# A nanobody against Paenibacillus cytochrome c

An arginine stands on a loop of our target, cytochrome c from Paenibacillus, beside a helical stretch that carries further charged side chains. What should a nanobody offer such a surface? All structures and binding outcomes here are computed, and none has been checked by experiment.

Target sequence: MTGIVLIIAAVLTGCGSSTPLDGPEDVMRIYRTSCLSCHGTELQGRVGEQTNLQQVGNRLSEEDIRTRIEQGGDIMPDFKSKLKPEEIEALAAWLADKH

Starting nanobody: DVQLVESGGGLVQPGGSLRLSCAYSGSISSILYIDWYRQAPGKERELVAGIIFKGPGYADSTNYADSVKGRFTISRDSAKNTVYLQMNSLKPEDTAVYYCNAVSLEDGKVYKYWGQGTQVTVSS

Numbering runs sequentially along each chain, with no antibody scheme. Each trial is compared with the template, the best design so far. The residues being replaced belong to the nanobody, and those they touch belong to the target.

## Around the target's Ser37, Thr41 and Arg46

Trial 1. Tyr33 in CDR1 packs on Ser37 and Arg46, while Lys112 in CDR3 hydrogen-bonds to Thr41 and forms a salt bridge with Glu42. Do alanine in place of Tyr33 and aspartate in place of Lys112 affect binding?

Result: They seem to, as predicted binding weakens sharply and no reliable pose emerges. Losing the ring or reversing the charge could be responsible.

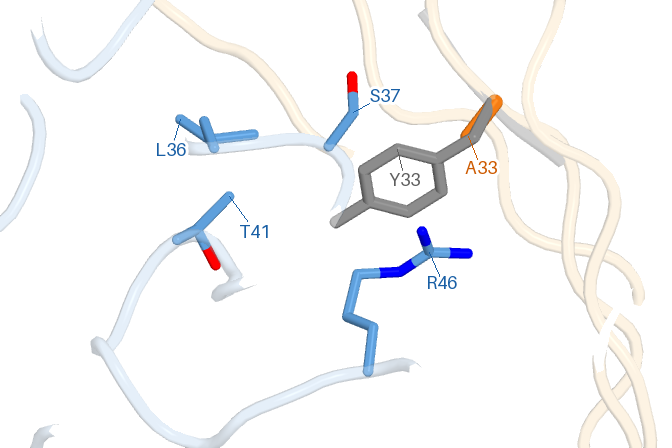
Alanine at 33 near Ser37 and Arg46, with the old side chain gray, the new one orange and target residues blue. In every panel, a dashed line is a polar contact in that particular model; the discussion ignores those that don't recur across predictions.

Trial 2. Ile52 in CDR2 rests on Ser37, and Val103 in CDR3 grazes Leu36 and Thr41. Would leucine in place of Ile52 and phenylalanine in place of Val103 be worth keeping?

Result: No, modelled binding declines steeply, leaving no trustworthy pose. The larger ring may crowd the interface.

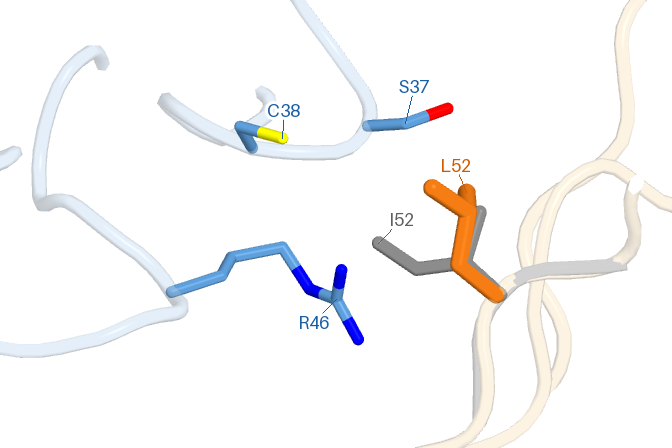
Leucine at 52 beside the target's Ser37, Cys38 and Arg46.

Trial 3. Asp35 in CDR1 forms a salt bridge with Arg46, as Lys112 does with Glu42. Would glycine in place of Asp35 and asparagine in place of Lys112 bind less well?

Result: Yes, far less well by prediction, and the pose is uncertain. Neither replacement can form a salt bridge.

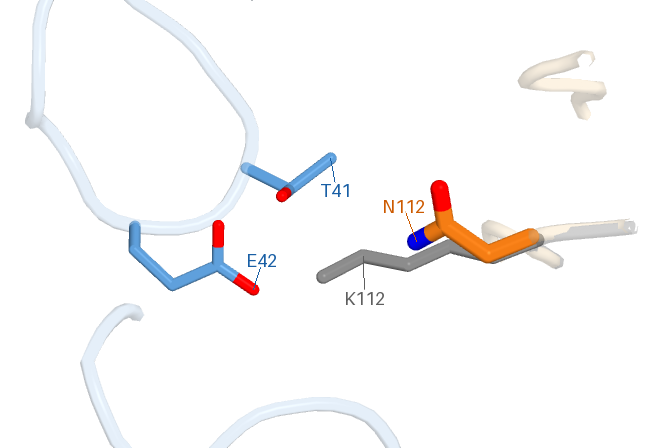
Asparagine at 112 near the target's Thr41 and Glu42.

Trial 4. Asp35 pairs with Arg46, and Ile52 lies against Ser37. Do glutamate in place of Asp35 and valine in place of Ile52 make a difference?

Result: Apparently so: computed binding is much weaker, with no dependable pose. The charge is preserved, so side-chain length at either position may matter.

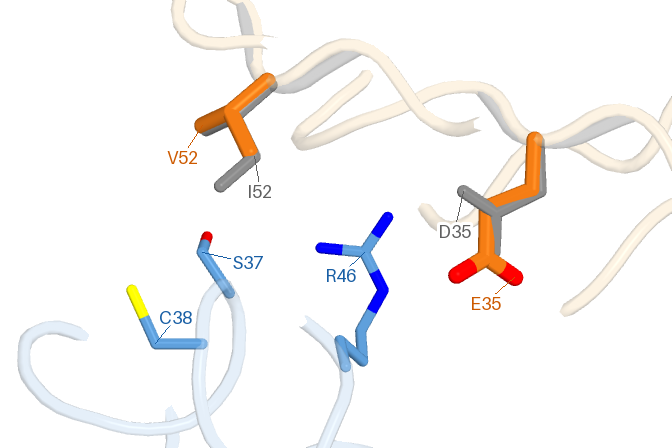
Glutamate at 35 and valine at 52 with the target's Ser37 and Arg46.

Trial 5. Val110 in CDR3 packs on Arg32, as Ile52 does on Ser37. Should we adopt asparagine in place of Val110 and valine in place of Ile52?

Result: No, predicted binding drops heavily and the placement is unclear. Both changes give up nonpolar surface, which may loosen the packing.

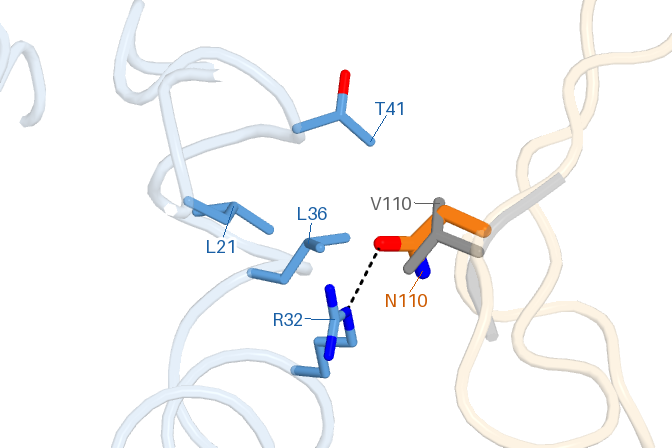
Asparagine at 110 near the target's Arg32, Leu36 and Thr41.

## The target's helical stretch and the CDR loops

Trial 6. Ile52 touches Ser37, and Gly108 in CDR3 makes a backbone hydrogen bond to Arg32. Would threonine in place of Ile52 and aspartate in place of Gly108 bind less well?

Result: No, the variant is predicted to bind better and becomes the template. Thr52 hydrogen-bonds to the target's Arg46. Asp108 keeps the backbone bond and adds salt bridges with the target's Arg29 and Arg32, despite the like charge of Glu25 nearby. Both changes supply oxygen partners for arginines, so either could explain the gain.

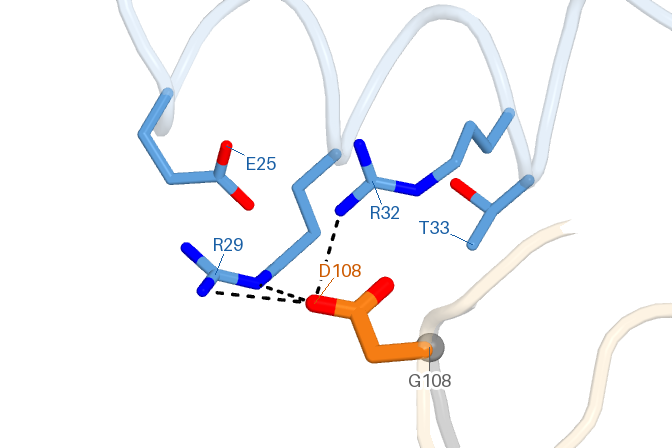
Aspartate at 108 among the target's Glu25, Arg29, Arg32 and Thr33.

Trial 7. In CDR1, Leu32 brushes Arg32, Leu36 and Ser37, while Ile34 just reaches Arg46. Do isoleucine in place of Leu32 and arginine in place of Ile34 affect binding?

Result: They seem to, as modelled binding weakens. Ile32 still brushes the target's Leu36 and Ser37, but Arg34 finds no lasting partner. The nanobody's Tyr33 gains a hydrogen bond to the Leu36 backbone, yet its Asn63 loses one to the Arg46 backbone, and its Leu105 and Val110 lose packing on Thr33 and Leu36. Those indirect losses probably outweigh the gain.

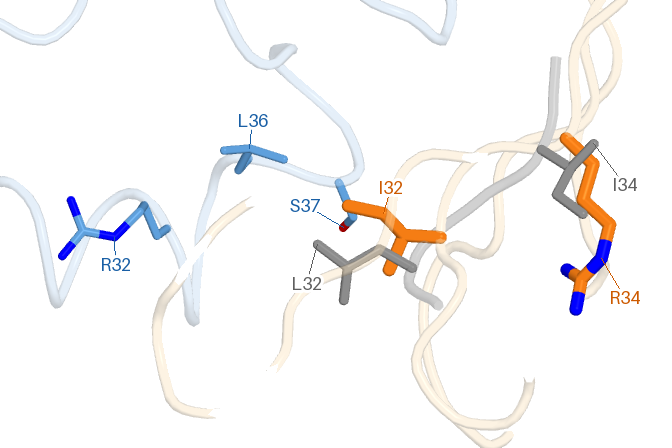
Isoleucine at 32 and arginine at 34 with the target's Arg32, Leu36 and Ser37.

## The surfaces facing the target's Arg46 and Arg32

Trial 8. Tyr33 lies on Ser37 and Arg46, and Lys112 pairs with Glu42. Would tryptophan in place of Tyr33 and leucine in place of Lys112 be worth keeping?

Result: No, computed binding falls a long way, without a convincing pose. The broader ring may not fit, and leucine cannot pair with a charge.

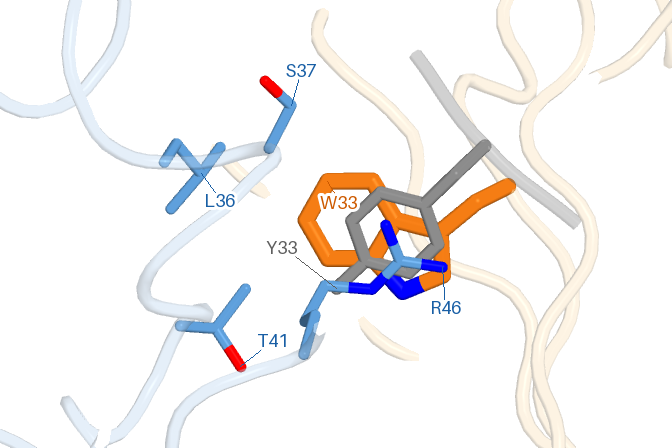
Tryptophan at 33 near the target's Leu36, Ser37 and Arg46.

Trial 9. Asp35 bridges to Arg46, which Ile51 in CDR2 only skims. Would leucine in place of Asp35 and aspartate in place of Ile51 bind less well?

Result: Yes, much less well in the model, which cannot place it reliably. An acid elsewhere seems unable to stand in for Asp35.

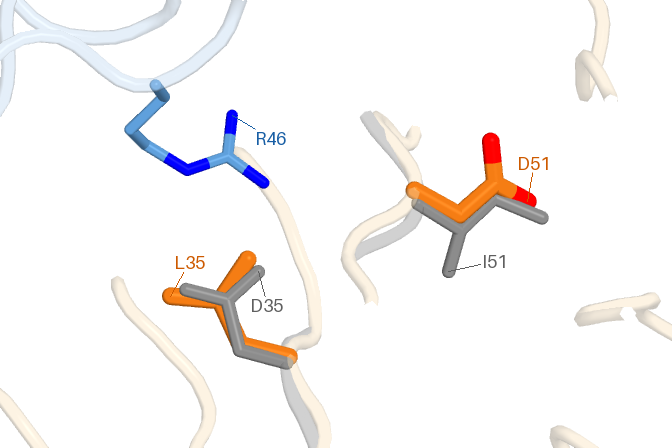
Leucine at 35 and aspartate at 51 around the target's Arg46.

Trial 10. Leu105 in CDR3 packs on Arg32 and Thr33, and Tyr33 on Ser37 and Arg46. Do methionine in place of Tyr33 and tyrosine in place of Leu105 matter?

Result: They appear to, since predicted binding is far weaker and no firm pose remains. Both patches may need a particular shape.

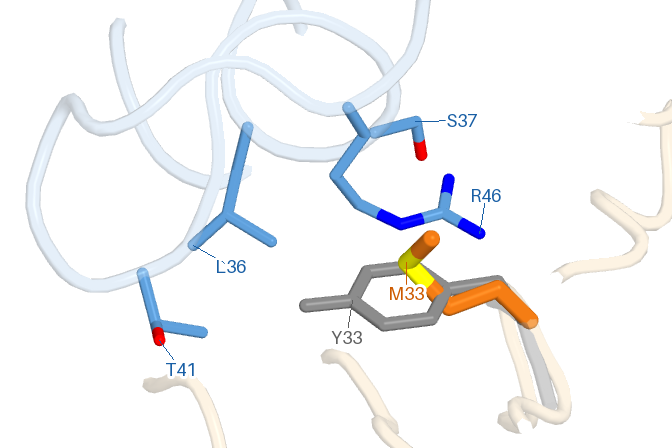
Methionine at 33 near the target's Ser37 and Arg46.

Trial 11. Asp35 pairs with Arg46, and Gly50 in CDR2 lies at that arginine's edge. Should we keep histidine in place of Asp35 and isoleucine in place of Gly50?

Result: No, modelled binding declines severely and the pose is in doubt. The arginine loses its counter-charge and perhaps its room.

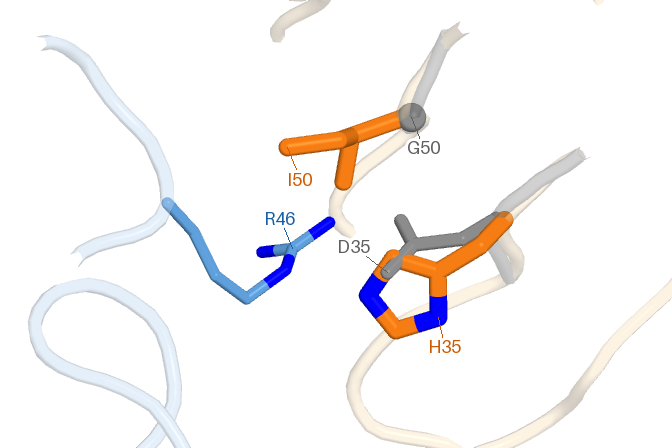
Histidine at 35 and isoleucine at 50 beside the target's Arg46.

Trial 12. Tyr33 covers Ser37 and Arg46, and Leu105 covers Arg32 and Thr33. Would glutamine in place of Tyr33 and valine in place of Leu105 bind less well?

Result: Yes, it is expected to bind far less well, with no settled pose. Smaller side chains may leave both patches underfilled.

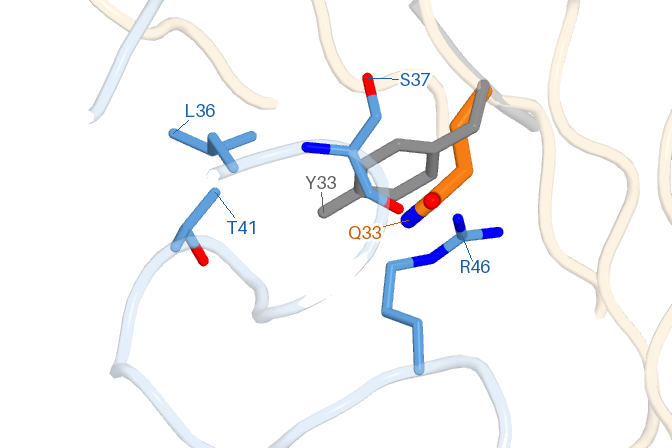
Glutamine at 33 near the target's Ser37 and Arg46.

Trial 13. Asp35 holds Arg46, while Leu105 rests on Arg32 and Thr33. Do alanine in place of Asp35 and tryptophan in place of Leu105 affect binding?

Result: It seems so: computed binding weakens greatly, and the placement is unreliable. The missing acid or the added bulk could account for it.

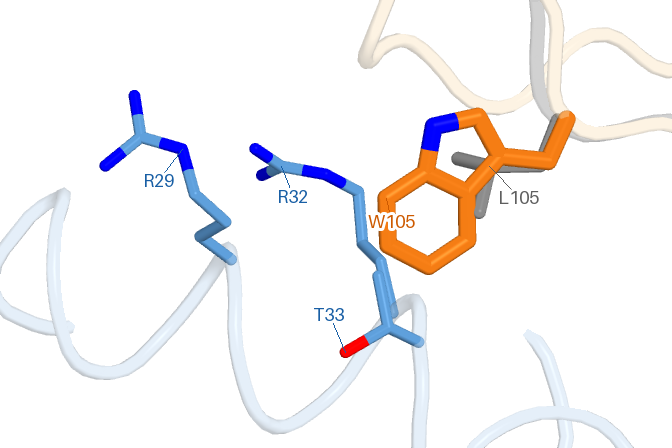
Tryptophan at 105 by the target's Arg29, Arg32 and Thr33.

## The nanobody's Asp108 and CDR1

Trial 14. Asp108 forms salt bridges with Arg29 and Arg32, and Tyr33 packs on Ser37 and Arg46. Would proline in place of Tyr33 and serine in place of Asp108 be worth adopting?

Result: No, predicted binding declines, and the nanobody docks differently. Pro33 packs on the target's Arg46 but leaves Ser37, while Ser108 merely grazes the target's Asp74 and Ile75. Losing the salt bridges may free CDR3 to move.

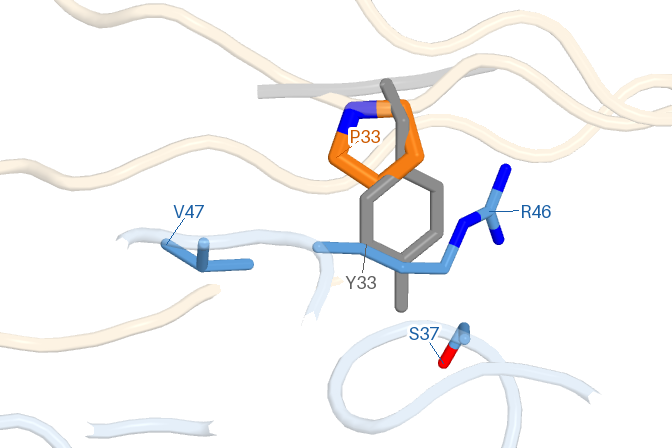
Proline at 33 with the target's Ser37, Arg46 and Val47.

Trial 15. Asp35 pairs with Arg46, and Asp108 with Arg29 and Arg32. Would glutamine in place of Asp35 and alanine in place of Asp108 bind less well?

Result: Yes, far less well by prediction, with no credible pose. All those arginines lose their acidic partners, a likely cause.

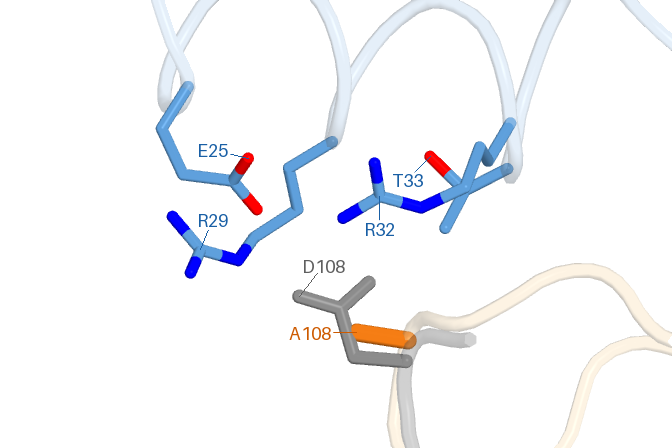
Alanine at 108 near the target's Glu25, Arg29 and Arg32.

Trial 16. Leu32 lightly touches Arg32, Leu36 and Ser37, and Asp108 bridges to Arg29 and Arg32. Do tryptophan in place of Leu32 and asparagine in place of Asp108 alter binding?

Result: They seem to, as modelled binding is much weaker and the pose unresolved. Asparagine lacks the charge, but the starting design docks with uncharged glycine there, so tryptophan's bulk is also suspect.

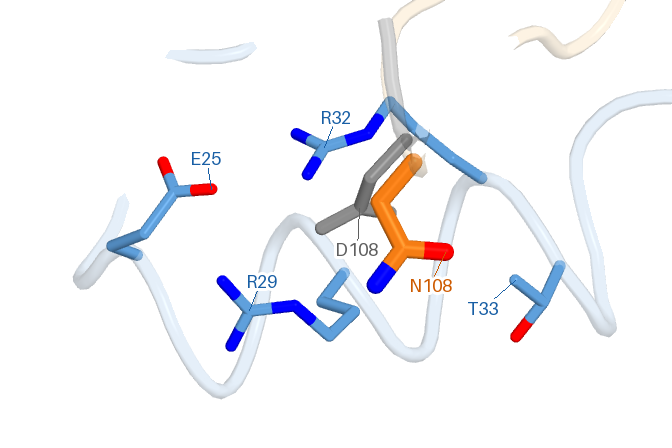
Asparagine at 108 near the target's Glu25, Arg29 and Arg32.

## The flanks of CDR3 and CDR2

Trial 17. Lys109 has no lasting target contact, while Lys112 pairs with Glu42. Would arginine in place of Lys109 and glutamate in place of Lys112 be worth keeping?

Result: Yes, predicted binding improves, and this becomes the template. Arg109 has no steady partner, and Glu112 only brushes the target's Thr41, but the nanobody's framework Leu47 now packs on Arg46. The Glu42 salt bridge therefore looks dispensable, though the contacts do not fully explain the gain.

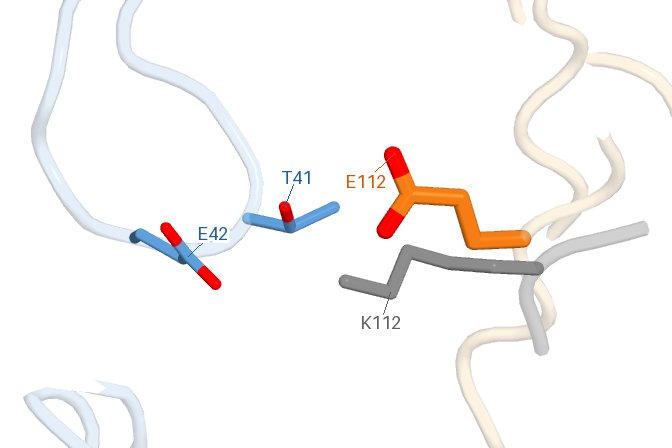
Glutamate at 112 near the target's Thr41 and Glu42.

Trial 18. Ile51 skims Arg46, and Tyr113 in CDR3 makes no steady target contact. Would tryptophan in place of both Ile51 and Tyr113 bind less well?

Result: No, it is computed to bind better, and both changes join the template. The pose shifts, yet Trp51 still only skims the target's Arg46 and Trp113 has no lasting contact. The contacts leave this improvement unexplained.

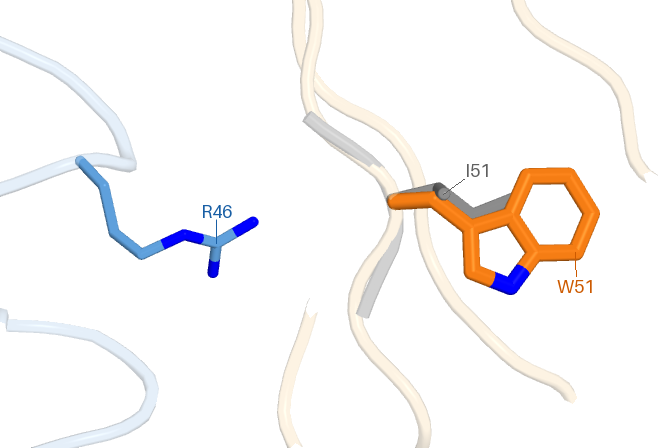
Tryptophan at 51 near the target's Arg46.

Trial 19. Tyr33 packs on Ser37 and Arg46, and Gly50 just reaches Arg46. Do aspartate in place of Tyr33 and tyrosine in place of Gly50 affect binding?

Result: They appear to, as predicted binding weakens sharply and no reliable pose is found. Position 33 loses its packing surface, and a ring at 50 may crowd the arginine.

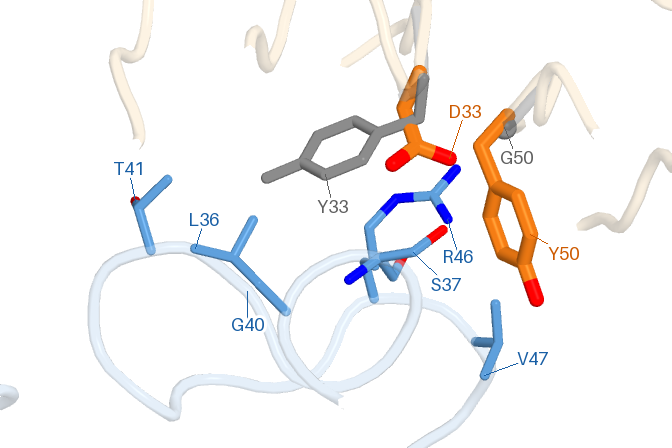
Aspartate at 33 and tyrosine at 50 with the target's Ser37, Arg46 and Val47.

## The whole interface

The best design comes from trial 18 and carries Trp51, Thr52, Asp108, Arg109, Glu112 and Trp113. Its modelled interface is confident, and it is predicted to bind far better than the start.

Final nanobody: DVQLVESGGGLVQPGGSLRLSCAYSGSISSILYIDWYRQAPGKERELVAGWTFKGPGYADSTNYADSVKGRFTISRDSAKNTVYLQMNSLKPEDTAVYYCNAVSLEDDRVYEWWGQGTQVTVSS

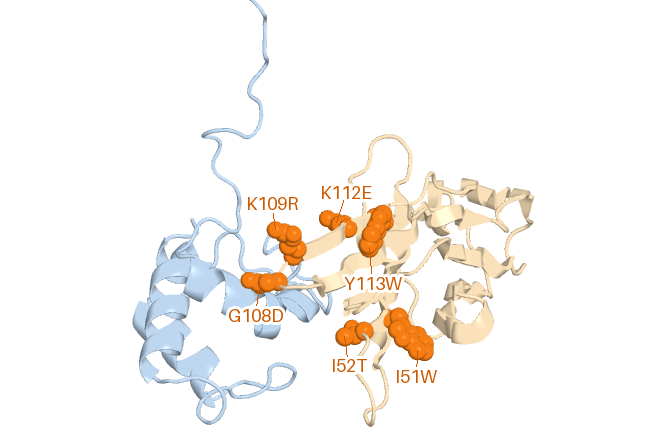
The final complex, with the target pale blue, the nanobody pale orange and changed side chains as orange spheres.

So what does this target want? The predictions favor surrounding its Arg46 with a short acid at nanobody position 35, a hydroxyl at 52, and packing from Tyr33 and Leu47. The nanobody's Asn63 bonds to that arginine's backbone and packs on the target's Val47.

At the target's Arg32, they favor aspartate at 108, flanked by the medium-sized nonpolar Leu105 and Val110, which also cover the target's Thr33 and Leu36. The nanobody's Val103 packs on Thr41, and a positive charge at 112 appears unnecessary.

The predictions argue against replacing the nanobody's Tyr33, Asp35, Leu105 or Asp108, and against bulk at its positions 32, 50 and 103. Every change came in a pair, however, so these preferences are inferred from combinations and none is established alone.